# Mutational analysis of a minibinder against ribulose-phosphate 3-epimerase

The target was ribulose-phosphate 3-epimerase from Bacillota, an enzyme of the pentose phosphate pathway. The site consisted mainly of loops and adjoining helices, with exposed hydrophobic side chains among polar groups.

Target sequence: MEILPSLFNSDILNLQSELAFMESQGIKTIHIDMMDGNFVPNISFGPDQLREIKKNTAMKIDVHMMVQHPEKLIDLLADAGVDMISFHYEATPHPHEIIRLIKAKNIKVGVALSPATLPEVLTYLLDDLDFILLMSINPGFWHQDFIPTIYQKIEQTKALIGERNILIEIDGRMNVERIQKAAEKGADLFVVGSNLFSGDKEKNINALQSLAGGK

Starting binder, 67 residues in four helices: DYEELERLSPPDSPFARFMRAYKRYYAAKANGADDATLEAAYDEMMDAQMPASQDPFYQYMKELLSR

In the starting model, binder helix 2 lay against target Asp11, Ile12 and Leu13, while helix 3 ran past target Phe8, Asn9, Trp142 and His143. Each candidate was made from and compared with the parent sequence, the best design up to that point. All structures, and every gain, loss or unchanged result, were computed rather than measured.

## 1. P51N + S66T

P51N + S66T was favored by the calculation and became the parent sequence. Binder Pro51 had rested on target Trp142, whereas Asn51 made no lasting contact, and Thr66 only grazed target Gln49 and Glu52. These contacts did not explain the gain, although removing a proline may have steadied helix 3.

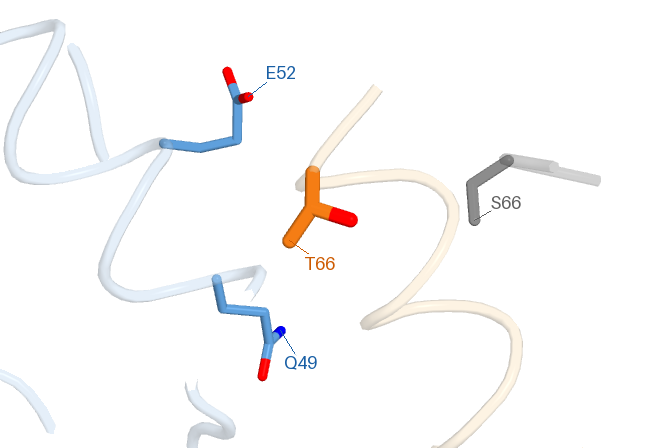
S66T near target Gln49 and Glu52, with the old binder laid onto the new pose (old side chain gray, new orange, target residues blue). Only one of the repeated predictions is pictured each time, with dashes for its possible hydrogen bonds; the text counts only contacts that most of the models share.

## 2. Y2R + Q49M

Y2R + Q49M was computed to be unfavorable. Binder Arg2 retained the contact with target Leu13. In helix 3, Met49 still lay against target Phe8 and Ile12, but lacked the glutamine's hydrogen bond to the Phe8 backbone. Leaving that backbone group without its partner was a plausible cost.

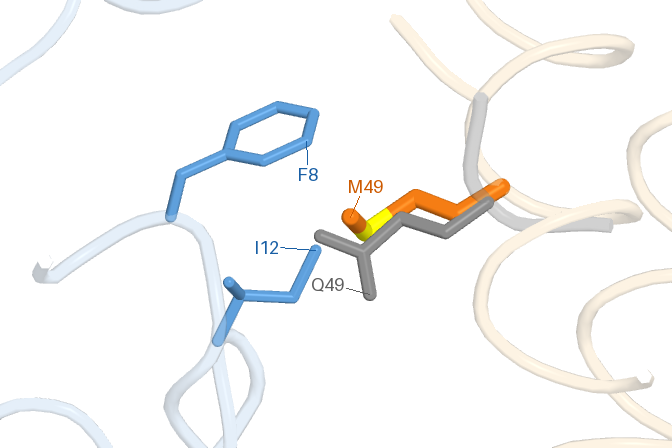
Q49M beside target Phe8 and Ile12.

## 3. E39K + D47Q + Q54E

The calculation strongly disfavored E39K + D47Q + Q54E, and no reliable pose emerged. In the parent sequence, Asp47 had hydrogen-bonded to target His143 and Gln54 to the backbone of target Pro41, while Glu39 was peripheral. Glutamate cannot donate a hydrogen bond to a backbone carbonyl as glutamine can, which may have contributed.

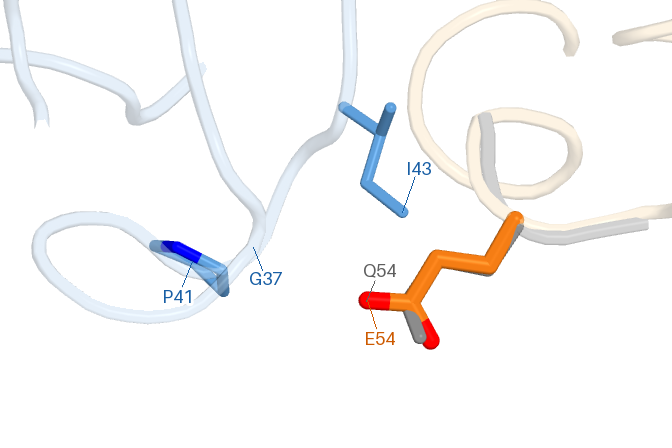
Q54E laid onto the earlier pose, with target Gly37, Pro41 and Ile43.

## 4. K62L + E63S + L65A

K62L + E63S + L65A, all in helix 4, was computed to be favorable and was carried forward. Where binder Lys62 had only skimmed the surface, Leu62 settled against target Ile12, Phe45 and Gln49, and Thr66 now reached target Ile53. Binder Ser63 made little contact, and Ala65 gave up the leucine's packing with target Leu13. Covering a largely nonpolar patch with Leu62 seemed the likeliest benefit, though it was not tested alone.

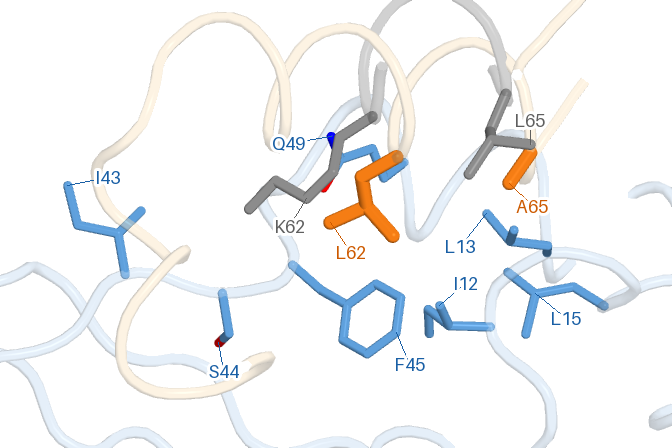
K62L and L65A among target Ile12, Leu13, Leu15, Phe45 and Gln49.

## 5. M19A + N51F

M19A + N51F was disfavored by the calculation. In helix 2, Ala19 fell short of target Leu13, which the methionine had touched, and binder Met46 lost contact with target Phe8. Binder Phe51, like the asparagine before it, found no steady partner, so hydrophobic packing was apparently lost without compensation.

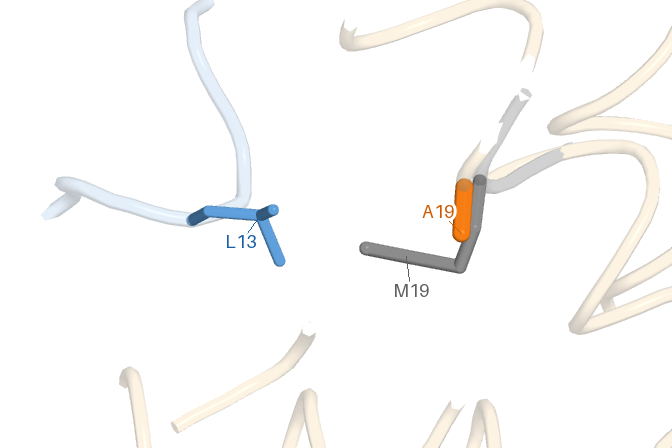
M19A next to target Leu13.

## 6. M45K + M50Y

M45K + M50Y was computed to be about neutral. In helix 3, Tyr50 kept the methionine's contacts with target Phe8, Met35, Asn42 and Trp142 and added Gly140 and Phe141. Binder Lys45 merely brushed target Asn9 and Ser10. The wider footprint brought no net benefit, and the parent sequence was retained.

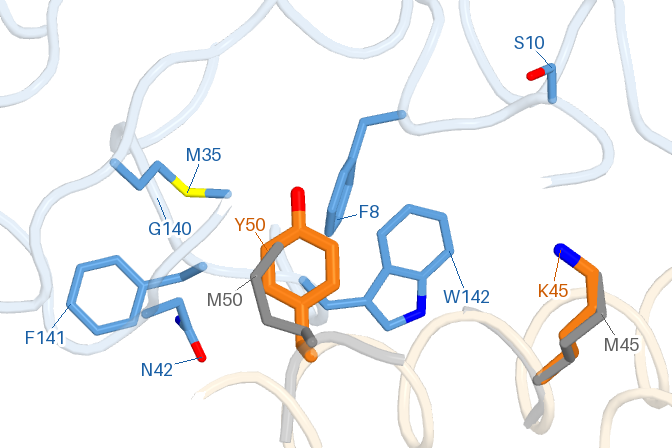
M50Y and M45K with target Phe8, Ser10, Met35, Asn42 and Gly140 to Trp142.

## 7. K29L + M50Y

K29L + M50Y left the calculated result essentially unchanged and was not adopted. In helix 2, Leu29 replaced the lysine's hydrogen bond to the target Gly199 backbone with nonpolar contact. Binder Tyr50 leaned on target Asn42, Phe141 and Trp142, this time without Phe8 or Met35. Both exchanges appeared tolerable, although opposing effects could have cancelled.

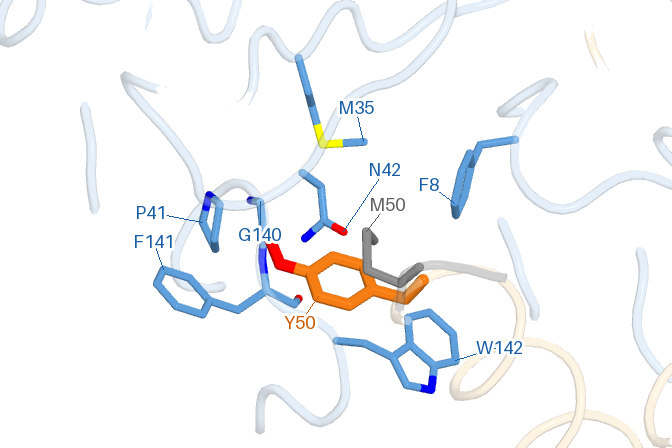
M50Y among target Phe8, Met35, Asn42, Phe141 and Trp142.

## 8. D43R + M61K

D43R + M61K was computed to be highly unfavorable, and the binder could not be placed with confidence. Binder Asp43 had bonded to target Trp142 through its backbone, which arginine could in principle also do. Binder Met61 had covered target Leu13, where a charged lysine would probably be costly to bury.

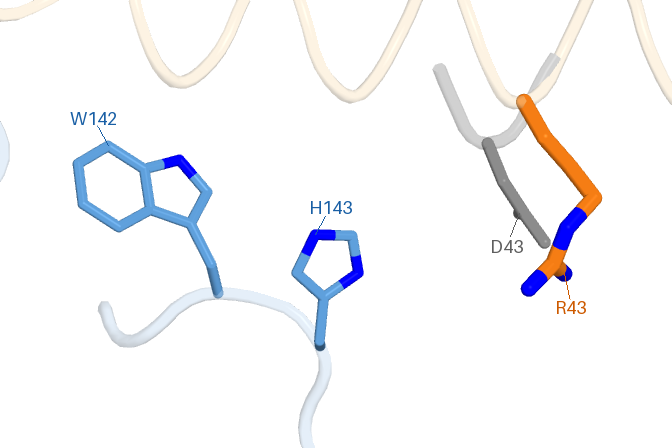
D43R near target Trp142 and His143.

## 9. Y42P + M50S

Y42P + M50S was heavily disfavored by the calculation. Binder Tyr42 had hydrogen-bonded to both the backbone and side chain of target Asn9 while resting on Ser194 and Ser198. Proline kept only a trace of the Ser198 contact and may have distorted helix 3. Binder Ser50 bonded to target Asn42 and Trp142 but abandoned Phe8 and Met35, and binder Met46 and Gln49 also lost packing. The new polar contacts apparently could not offset these losses.

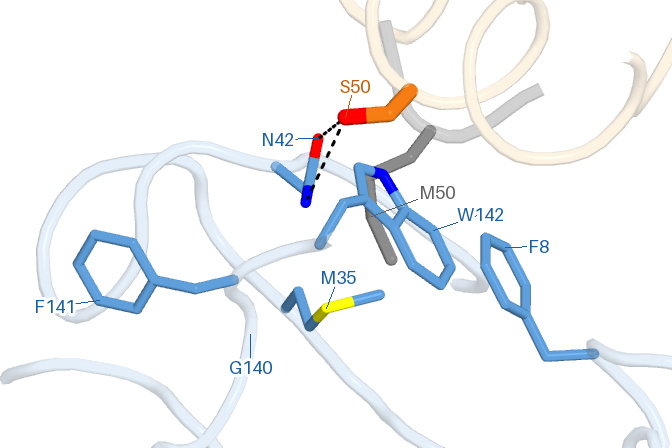
M50S with target Phe8, Met35, Asn42 and Trp142.

## 10. Y42E + Q49E

Y42E + Q49E was computed to be very unfavorable and yielded no trustworthy pose. The original binder residues had hydrogen-bonded to the backbone of target Asn9 and Phe8, respectively. Two carboxylates, unable to donate hydrogen bonds and costly to remove from water, were probably ill suited to this stretch.

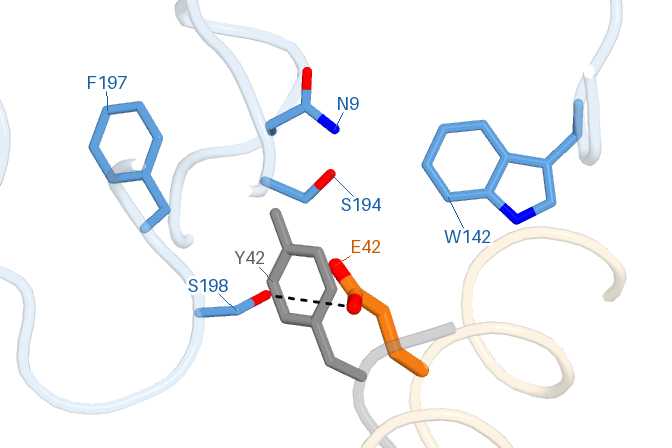
Y42E with target Asn9, Trp142, Ser194, Phe197 and Ser198.

## 11. Y22W + S53Y + Q54F

The calculation disfavored Y22W + S53Y + Q54F. Binder Trp22 preserved the tyrosine's contacts with target Asp11 and Leu13. At the end of helix 3, Tyr53 packed broadly but forfeited the serine's hydrogen bonds to target Asn42 and the Ile43 backbone. In the following binder loop, Phe54 lost hold of target Pro41 and Ile43. Aromatic bulk seemed a poor substitute for these polar residues.

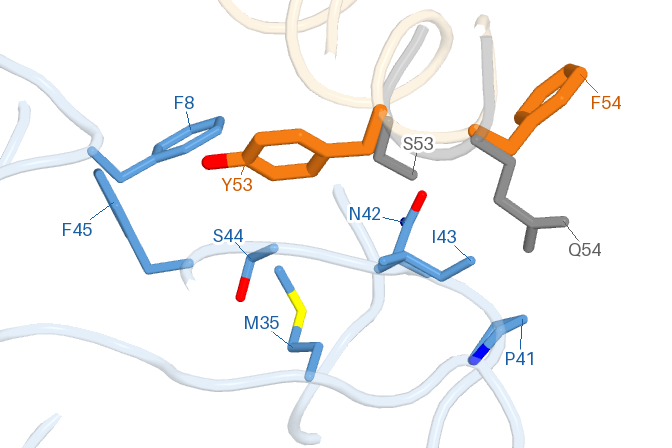
S53Y and Q54F beside target Phe8, Met35 and Pro41 to Phe45.

## 12. Y22I + D47M + M50V

Y22I + D47M + M50V was strongly disfavored by the calculation. Binder Ile22 and Met47 retained some packing but lost the hydrogen bonds to target Asp11 and His143, respectively. The shorter Val50 reached only target Phe8, leaving Met35, Asn42 and Trp142. Any of these losses could have contributed.

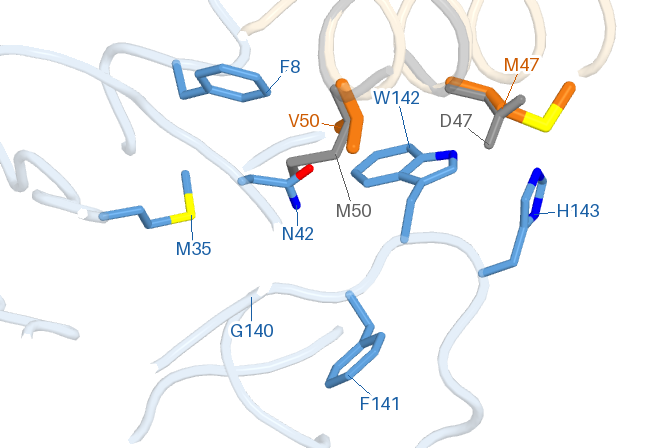
M50V and D47M with target Phe8, Met35, Asn42, Trp142 and His143.

## 13. M61I + A65M

M61I + A65M was roughly neutral in the calculation, so the parent sequence stood. Binder Ile61 and Met65 both touched target Leu13, and new hydrogen bonds linked helix 4 to target Gln16 and Gln49. Binder Gln49, however, lost its packing with target Ile12. The added bonds may have been worth little in competition with water.

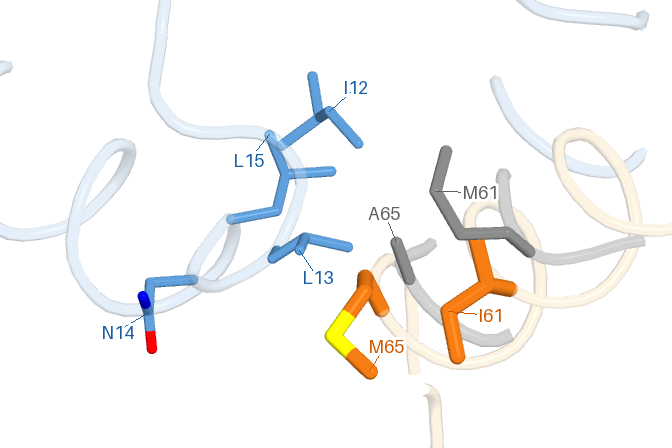
A65M and M61I along target Ile12, Leu13, Asn14 and Leu15.

## 14. K29L + S53T + Y60R

K29L + S53T + Y60R was favored by the calculation and became the parent sequence. Binder Thr53 gave up the serine's hydrogen bonds but touched target Phe8 as well as Ile43. Binder Leu29 again rested on target Gly199, Arg60 had no steady target contact, and Tyr2 gained a bond to the target Leu13 backbone. Because K29L had appeared in a neutral candidate, threonine's extra methyl group or an indirect effect of Arg60 seemed the likelier cause, but neither was isolated.

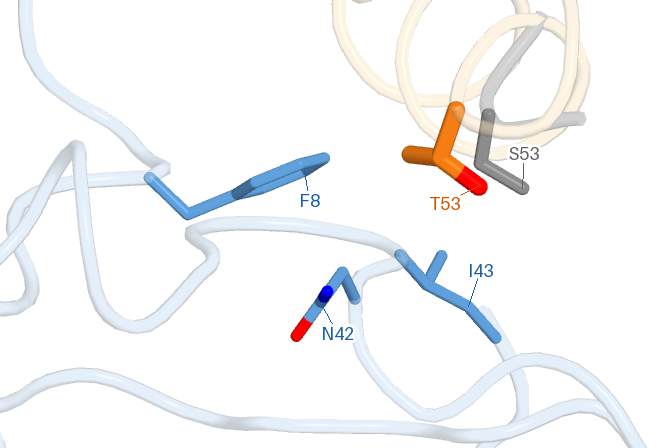
S53T with target Phe8, Asn42 and Ile43.

## 15. M19T + M46F + T53L

M19T + M46F + T53L was computed to be highly unfavorable. Target Leu13 lost its packing with binder positions 19 and 18 and its hydrogen bond with binder Tyr2. Binder Phe46 touched target Phe8 instead of Asn9 and Trp142, and although Leu53 added target Asn42, binder Met50 parted from target Met35. The larger side chains may have shifted the fit of helix 3.

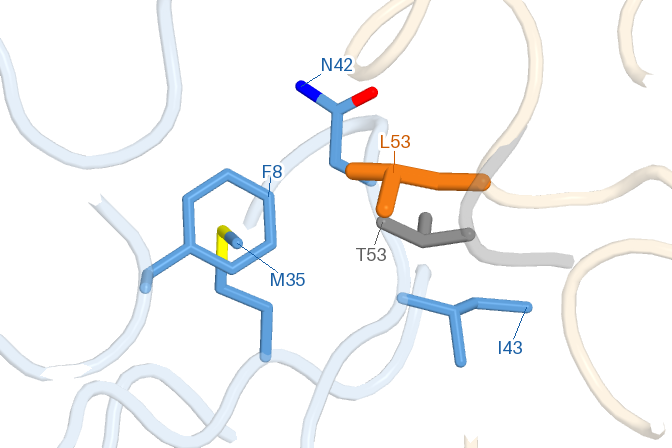
T53L with target Phe8, Met35, Asn42 and Ile43.

## 16. M19K + Y25A + Y58I

The calculation heavily disfavored M19K + Y25A + Y58I and gave no dependable pose. A charge replaced the binder methionine that had covered target Leu13, and alanine removed the side chain that had bonded to the target Gly199 backbone. Both were plausible liabilities. Binder Tyr58 had only grazed target Phe8 and Ile12.

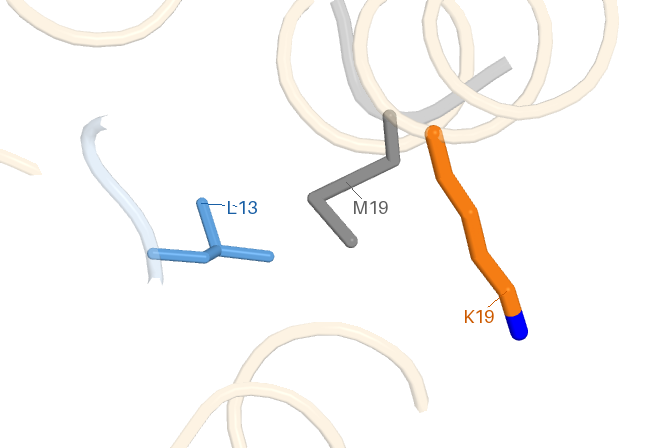
M19K laid onto the earlier pose, beside target Leu13.

## 17. F18M + M61S

F18M + M61S was computed to be very unfavorable. Both original binder residues had pressed against target Ile12 and Leu13, but Met18 kept only the former and Ser61 scarcely reached the latter. Binder Tyr2 switched its bonding to target Asp11 and Asn14, while binder Tyr22 lost its bond to Asp11. Uncovering target Leu13 was the simplest interpretation.

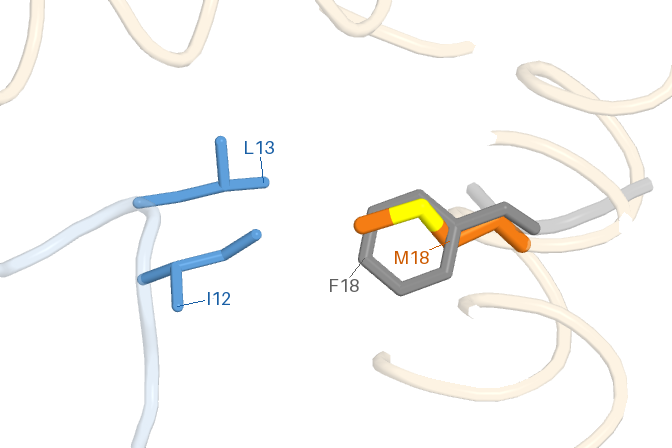
F18M beside target Ile12 and Leu13.

## Final design

Candidate 14 was the best overall and was strongly favored over the start by the calculation, with a confidently predicted interface. It carried K29L + P51N + S53T + Y60R + K62L + E63S + L65A + S66T.

Final sequence: DYEELERLSPPDSPFARFMRAYKRYYAALANGADDATLEAAYDEMMDAQMNATQDPFYQRMLSLATR

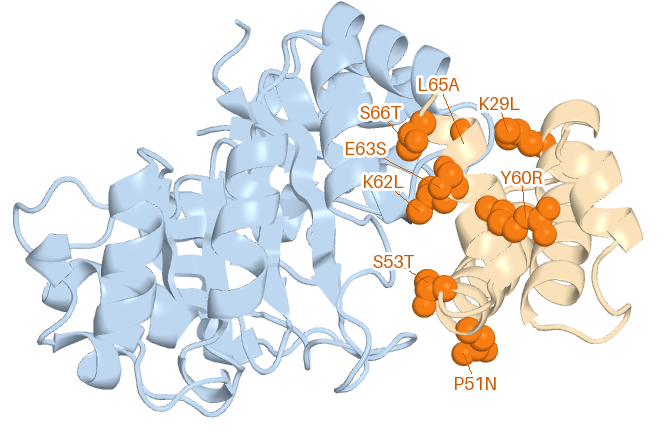
The final complex, with the target pale blue, the binder pale orange and side chains that differ from the start as orange spheres.

## What the predictions favored

Every candidate combined mutations, so preferences at single positions remained inferences. The most consistent was hydrophobic cover for target Ile12 and Leu13, supplied by binder Phe18, Met19 and Met61, with isoleucine tolerated at 61. Binder Leu62 extended this cover to target Phe45. Near target Phe8, the predictions favored a large, mostly nonpolar residue at binder position 50 (methionine or tyrosine) and a small one at 53 (threonine or serine).

Around these patches, favored designs kept binder side chains able both to pack and to hydrogen-bond: Tyr22 at target Asp11, Tyr42 at target Asn9, Gln49 at the target Phe8 backbone, Asp47 near target His143 and Gln54 near target Ile43. The calculations argued against small or charged residues at binder positions 19 and 61, short ones at 50, bulky ones at 53, proline at 42, and glutamate at 42, 49 or 54. Additional contacts alone did not reliably improve predicted binding.